# Fitting a minibinder to a Nudix hydrolase domain

Let's begin with a tryptophan. It sits on a strand, directly after a pair of arginines, so that a broad aromatic ring lies beside a patch of positive charge. It belongs to our target, a Nudix hydrolase domain-containing protein from Rhizobiaceae.

Here is the target: MLQQLAQTPDALFGKGFGQQYGALCFRYKEDRSEIEILVVTSRGSRRWVIPKGWPMKGKKPYEAAAVEAWEEAGVRGRVKKDPVGRYTYLKELNTGSVAPCIVELFQIEVTEISPNFKEQGQRVLDWVSPR

And here is the starting binder, 79 residues long: MIEKLNDNYEVLAEFESKDPLLVLIEHIKTKMLYIIPYDRLKAKGFSRKEKREYLYEIFILNFGEDEELFDKLFDYIFN

Backbone model:
């Protein structure tokens, strides 16, 4: 079982964990008393997730999260530079094994939404209210 | 806040209209946020015991072996 945790590519898994950066993109509803959070479907399994992805060469963590929000969902906004949280999940690998992956979370107050973005047509987008 | 789980953690929000269920948890003192994604489709047909074991796989990665917190979270999700 443990040997089925995949050997991670290069330094991203050098400590036994993958590292990703995620975007908690929020907007205020029209009455500004409540917020909505952006979720998207993953491309492979079509499961609902927040925008997230791997580190990007030459970009700080919060910048990478912002790029993922734009590329995956066409949203931009005010990005808080310090992370607001993190979570760990088991990422299914192409080999059929799983590897742990830490997602550092950065909030983005959305100021711009565009239908024209890199992954248009590859993901379903939705804005959801907290219960 | 939807529900205080114990002295240290509270559920701020959940997005139950989606699958996986996304539960947003906050550490009360530090304000750090955590997400617990519970995949109800993968758990379809599981017994209550199997659902508990499945949730624990995700839980332990985020909170360690905190059994009291886990029991509270499990009850929150499934009661």
């Amino acid at each position: 079982m443990l040997q089925q945790l995949a050997q991670t590519p290069d330094a991203l898994f050098g400590k036994g964990f993958g590292q990703q950066y995620g975007a908690l993109c929020f907007r205020y509803k029209e009455d500004r008393s409540e917020i909505e959070i952006l979720v998207v479907t993953s491309r492979g399994s079509r499961r609902w997730v927040i925008p997230k992805g791997w580190p990007m060469k030459g970009k700080k963590p919060y910048e990478a999260a912002a790029v993922e929000a734009w590329e995956e969902a066409g949203v931009r906004g005010r990005v808080k530079k310090d992370p607001v949280g993190r979570y760990t999940y088991l990422k299914e690998l192409n080999t059929g094994s799983v590897a742990p992956c830490i997602v550092e979370l950065f909030q983005i107050e959305v100021t711009e939404i565009s239908p024209n973005f890199k992954e248009q047509g590859q993901r379903v987008l939705d804005w959801v209210s907290p219960r | 806040m939807i529900e205080k789980l114990n002295d240290n953690y509270e559920v701020l929000a959940e997005f139950e209209s989606k699958d996986p269920l996304l539960v947003l948890i906050e550490h009360i003192k530090t304000k750090m946020l955590y997400i617990i994604p519970y995949d109800r489709l993968k758990a379809k047909g599981f017994s209550r015991k199997e659902k508990r074991e499945y949730l624990y796989e995700i839980f332990i990665l985020n909170f360690g072996e905190d059994e009291e917190l886990f029991d509270k979270l499990f009850d929150y999700i499934f009661n």

Every structure and binding outcome here was predicted by computer, and none was measured. Each mutation was made on the running best, initially this starting design.

## 1. Y34→F

Binder Y34, on the fourth strand, only grazed target R86. The predicted affinity of the Y34→F variant came out about even with the running best, so tyrosine stayed. Phenylalanine rested more fully against R86, and the hydroxyl apparently mattered little.

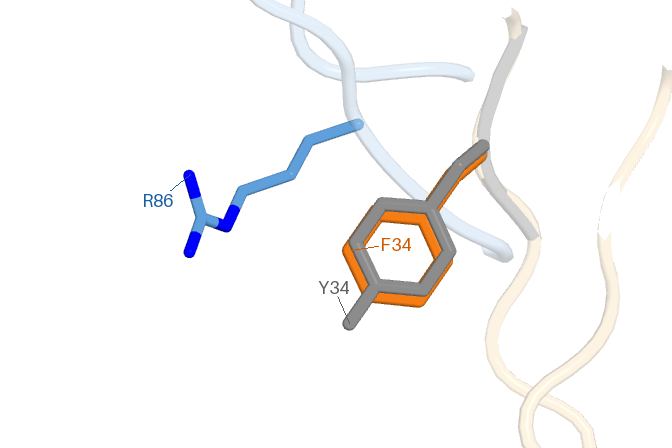
Y34→F beside target R86, with the old side chain gray, the new one orange and the target blue. These views use one predicted model apiece and draw its polar contacts as dashes; the text follows the consensus of the predictions, so the two can differ.

## 2. L33→A

Next door, binder L33 made backbone hydrogen bonds with target V84 and R86 and leaned on V84. Introducing L33→A was predicted to lower binding sharply. No reliable bound arrangement emerged. Alanine offers the same backbone groups, so the strand pairing probably also needed a larger hydrophobic side chain to support it.

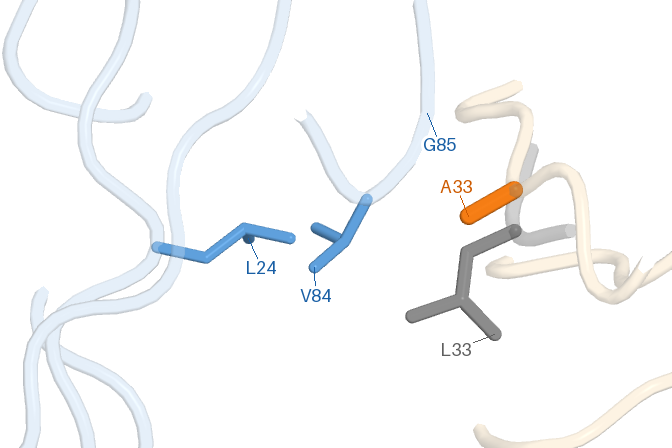
L33→A with target L24, V84 and G85.

## 3. P20→E

Binder P20, on the third strand, lay against target R47 and our tryptophan, W48. The P20→E variant was expected to associate less readily than the running best. Glutamate kept those contacts but formed no salt bridge with the arginine, while binder K18 lost target W48 and D126. Perhaps the new charge distracted that lysine.

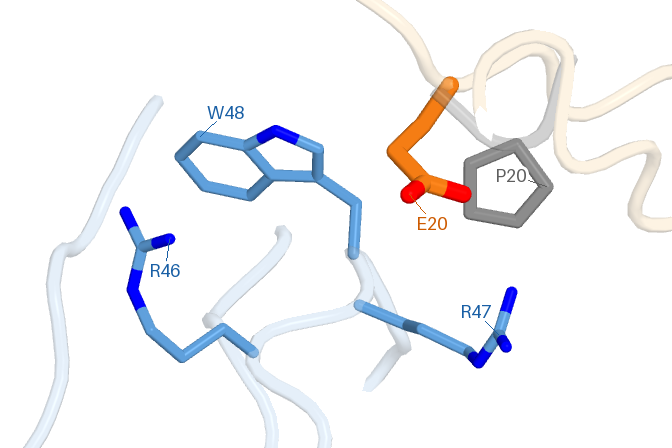
P20→E with target R46, R47 and W48.

## 4. L61→A

On the binder's first helix, L61 covered target T88, Y89 and L90. In computed affinity, the L61→A variant fell behind the running best. Alanine still touched T88 and made a backbone hydrogen bond to it, and binder I35 picked up target I50. That apparently could not replace the packing against Y89 and L90.

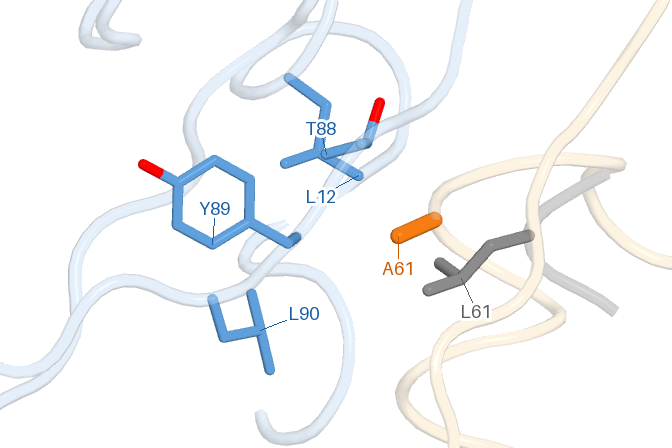
L61→A with target L12, T88, Y89 and L90.

## 5. L61→S

What about serine for that same leucine, lying across target T88, Y89 and L90? Introducing L61→S lowered predicted binding drastically, and the complex could not be placed with confidence. Serine is polar as well as short, which likely suited this hydrophobic patch even less than alanine did.

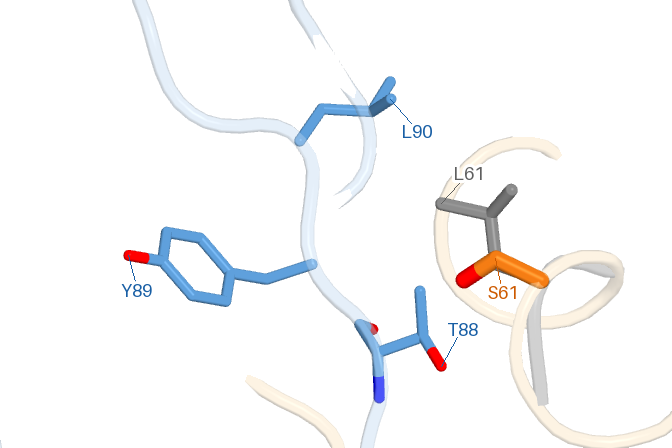
L61→S, laid onto the earlier design's pose, with target T88, Y89 and L90.

## 6. K18→F

From a binder loop, K18 touched target V39, W48 and V128 and formed a salt bridge with D126. The K18→F variant was modelled as associating far less readily than the running best. It found no dependable binding position. A rigid ring cannot supply lysine's charge, and may not have fitted where the flexible chain had.

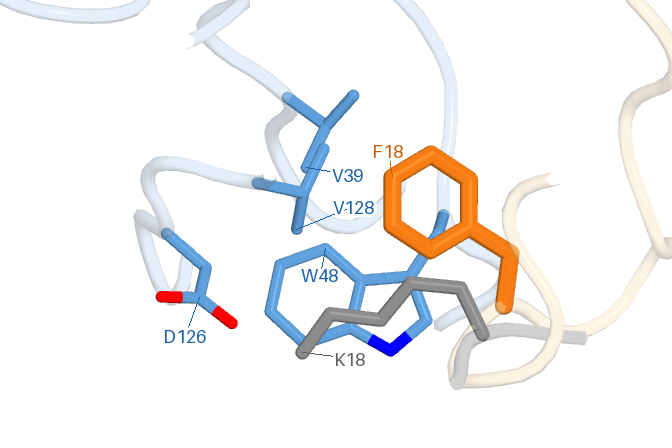
K18→F with target V39, W48, D126 and V128.

## 7. D39→V

Binder D39, on the fourth strand, formed a salt bridge with target R47. Set against the running best, the D39→V variant came out behind in predicted affinity. Valine made no lasting contact, the binder shifted, and its K18 let go of target W48 and D126. The aspartate had probably helped position this edge of the interface.

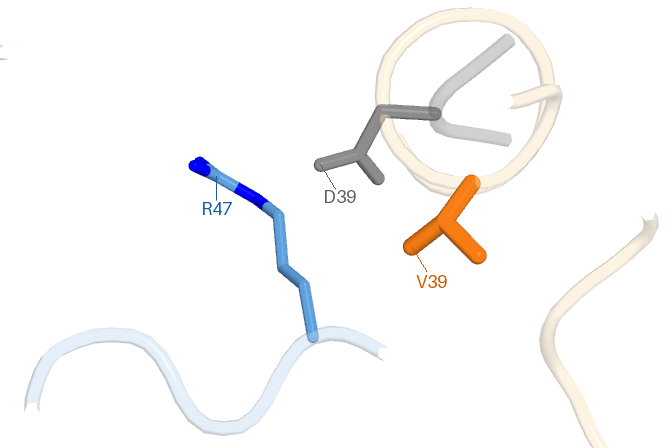
D39→V with target R47.

## 8. F15→Y

On the binder's second strand, F15 nestled among target I37, V128, S129 and P130. Introducing F15→Y left predicted binding essentially intact, and phenylalanine stayed. Tyrosine touched the same residues, suggesting that the ring did the work and the hydroxyl was merely tolerated.

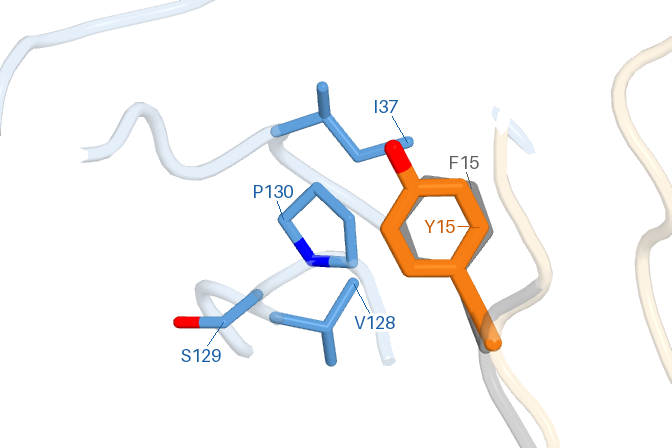
F15→Y with target I37, V128, S129 and P130.

## 9. I35→V

Binder I35 reached from the fourth strand to target Y87 and L105. The I35→V variant was predicted to bind less readily than the running best. Valine kept Y87 but fell short of L105. Binder F15, K18 and M32 also lost target P130, V128 and V84, respectively, so one missing carbon seemed to loosen the wider fit.

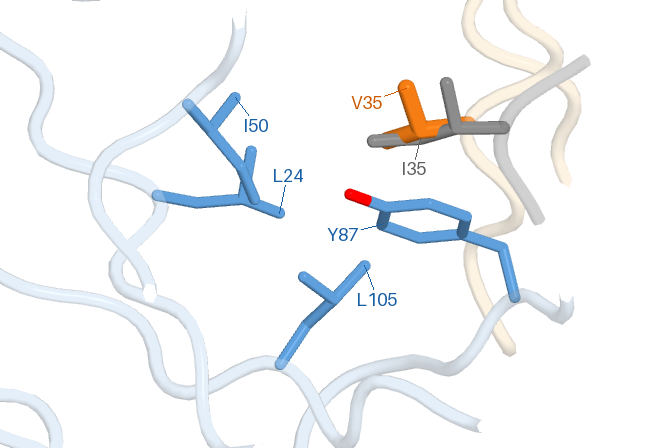
I35→V with target L24, I50, Y87 and L105.

## 10. E14→V

Binder E14, on the second strand, held target R131 through backbone hydrogen bonding, packing and a salt bridge. The predicted affinity of the E14→V variant came out ahead, making it the running best.

Valine gave up the salt bridge but kept the rest. Elsewhere, binder I60 met target A6, and binder D19 lost its salt bridge to target R47. Valine's branched side chain favors strands, which may have steadied the backbone pairing.

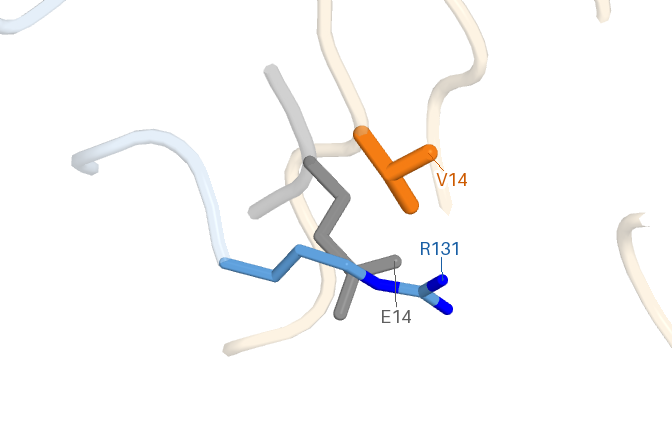
E14→V with target R131.

## 11. D19→N

That left D19, in a binder loop, with just a backbone hydrogen bond to target W48. Introducing D19→N raised predicted binding, and the mutation was carried forward with V14. Asparagine kept the bond, and binder P37 settled against target Y87. Shedding an unpaired charge may have made it easier to displace water here.

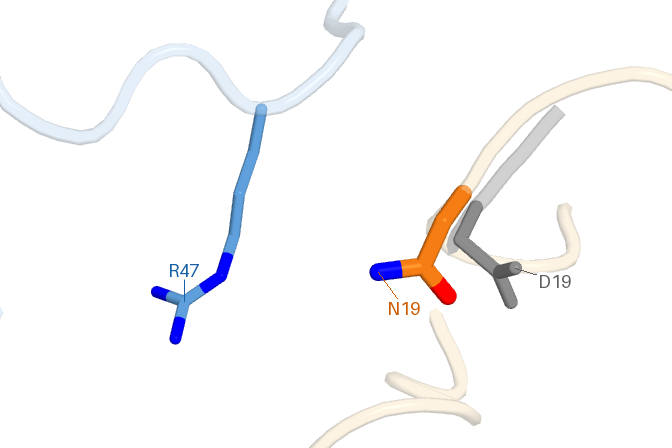
D19→N with target R47.

## 12. E57→R

Binder E57, on the first helix, had no consistent partner on the target. The E57→R variant was expected to associate about as readily as the running best, and was not kept. Arginine brushed target L5, and binder P20 regained target R47, both apparently to little effect.

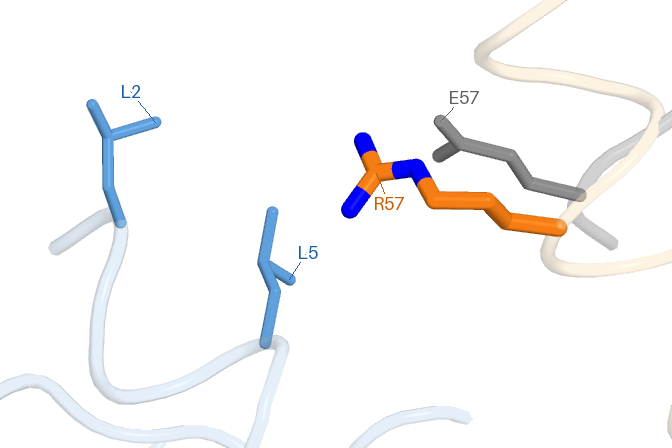
E57→R with target L2 and L5.

## 13. P20→A

We return to binder P20, which by now touched only target W48. In modelled affinity, the P20→A variant beat the running best and took its place.

Alanine stayed against W48. Binder N19 now leaned on that tryptophan too and hydrogen-bonded to target D126, while binder L22 reached target I37. Removing proline's ring plausibly let the neighboring loop settle, without the charge and length that glutamate had brought to the earlier design.

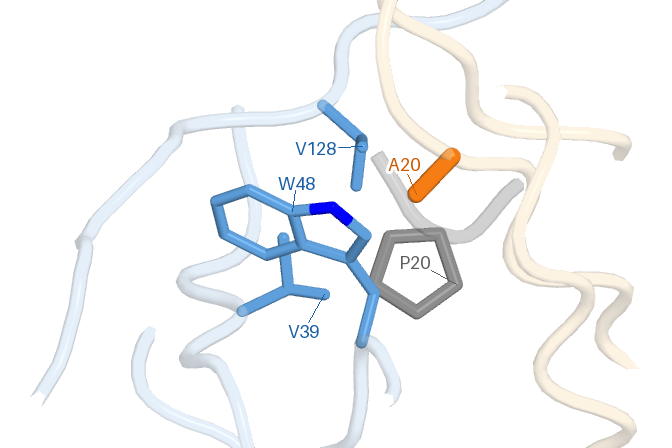
P20→A, the old binder laid onto the new pose, with target V39, W48 and V128.

## 14. L33→V

Binder L33 still paired its backbone with target V84 and R86 and rested on V84. Introducing L33→V left computed binding about the same, so leucine remained. Valine preserved all those contacts. Unlike alanine, it presumably had enough bulk and strand preference to support the pairing.

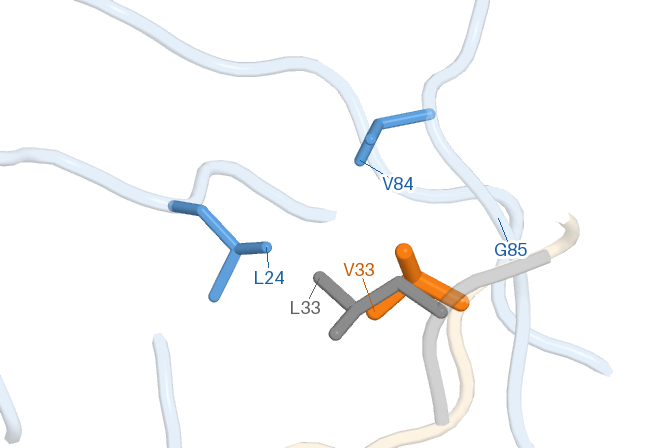
L33→V with target L24, V84 and G85.

## 15. N62→L

On the first helix, binder N62 lay against target Y87 and T88 and hydrogen-bonded to the T88 backbone. The N62→L variant was predicted to associate far less readily than the running best.

Leucine kept the packing but could not make that bond, probably leaving a target backbone group covered and unsatisfied. Binder I35 gained backbone pairing with target R86 but lost Y87. Binder L24 also parted from target I37, and binder D39 lost its hydrogen bond to target W48.

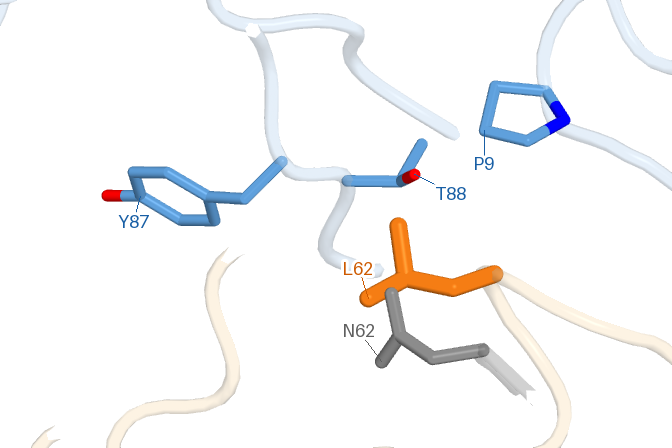
N62→L with target P9, Y87 and T88.

## 16. D39→E

In the running best, binder D39 touched target W48 and hydrogen-bonded to its backbone. The predicted affinity of the D39→E variant came out behind.

Glutamate lay against target R47 and W48 without that bond. Binder L22 and L24 lost target I37, binder K42 left target R47, and binder R40 came near the like charge of target R131. Taken with the valine result, this suggested that the position needed both a carboxylate and aspartate's short reach.

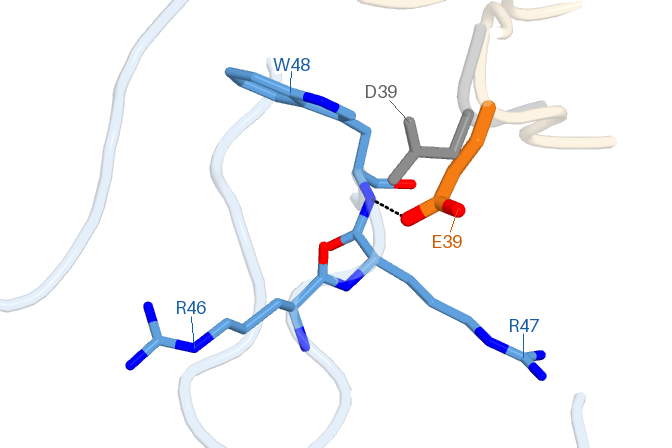
D39→E with target R46, R47 and W48.

## What this target wants

The overall best carried E14→V, D19→N and P20→A. It was predicted to bind far better than the starting design, with a confidently modelled interface.

Here is its sequence: MIEKLNDNYEVLAVFESKNALLVLIEHIKTKMLYIIPYDRLKAKGFSRKEKREYLYEIFILNFGEDEELFDKLFDYIFN

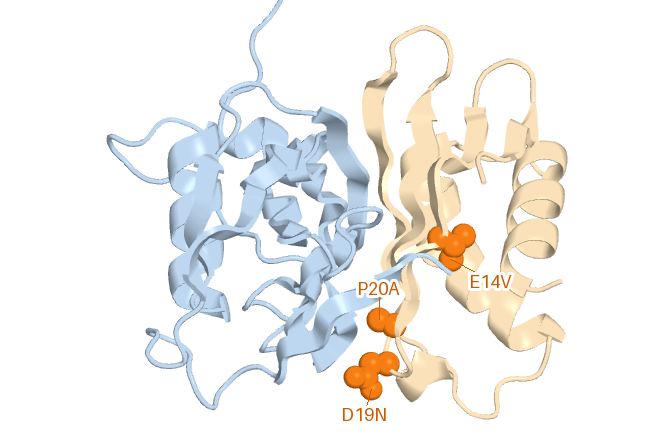
The whole final complex, with the target pale blue, the binder pale orange and the side chains from E14→V, D19→N and P20→A as orange spheres.

So what should you take away? The predictions favored backbone pairing along the target's exposed edges: binder position 33 with target V84 and R86, and binder positions 14 and 16 with target R131 and S129. Leucine or valine served at 33, and valine at 14 did better than a salt-bridging glutamate.

Around that pairing, they favored hydrophobic side chains with enough reach. That meant phenylalanine or tyrosine at binder 15 against target I37 and V128, isoleucine at 35 extending to target L105, and leucine at 61 covering target Y89 and L90.

They also favored short polar side chains that met the target's backbone, with binder N62 at target T88 and binder D39 at target W48. Beside that tryptophan, the binder fared best with neutral asparagine at 19 and small alanine at 20.

The predictions argued against alanine at binder 33, shortening 35 or 61, leucine at 62, valine or glutamate at 39, and glutamate at 20. Phenylalanine at 18 was also disfavored, although K18 no longer made a steady contact in the final complex. Above all, they warned against giving up a side chain's hydrogen bond to the target's backbone, even for a residue of similar size or charge.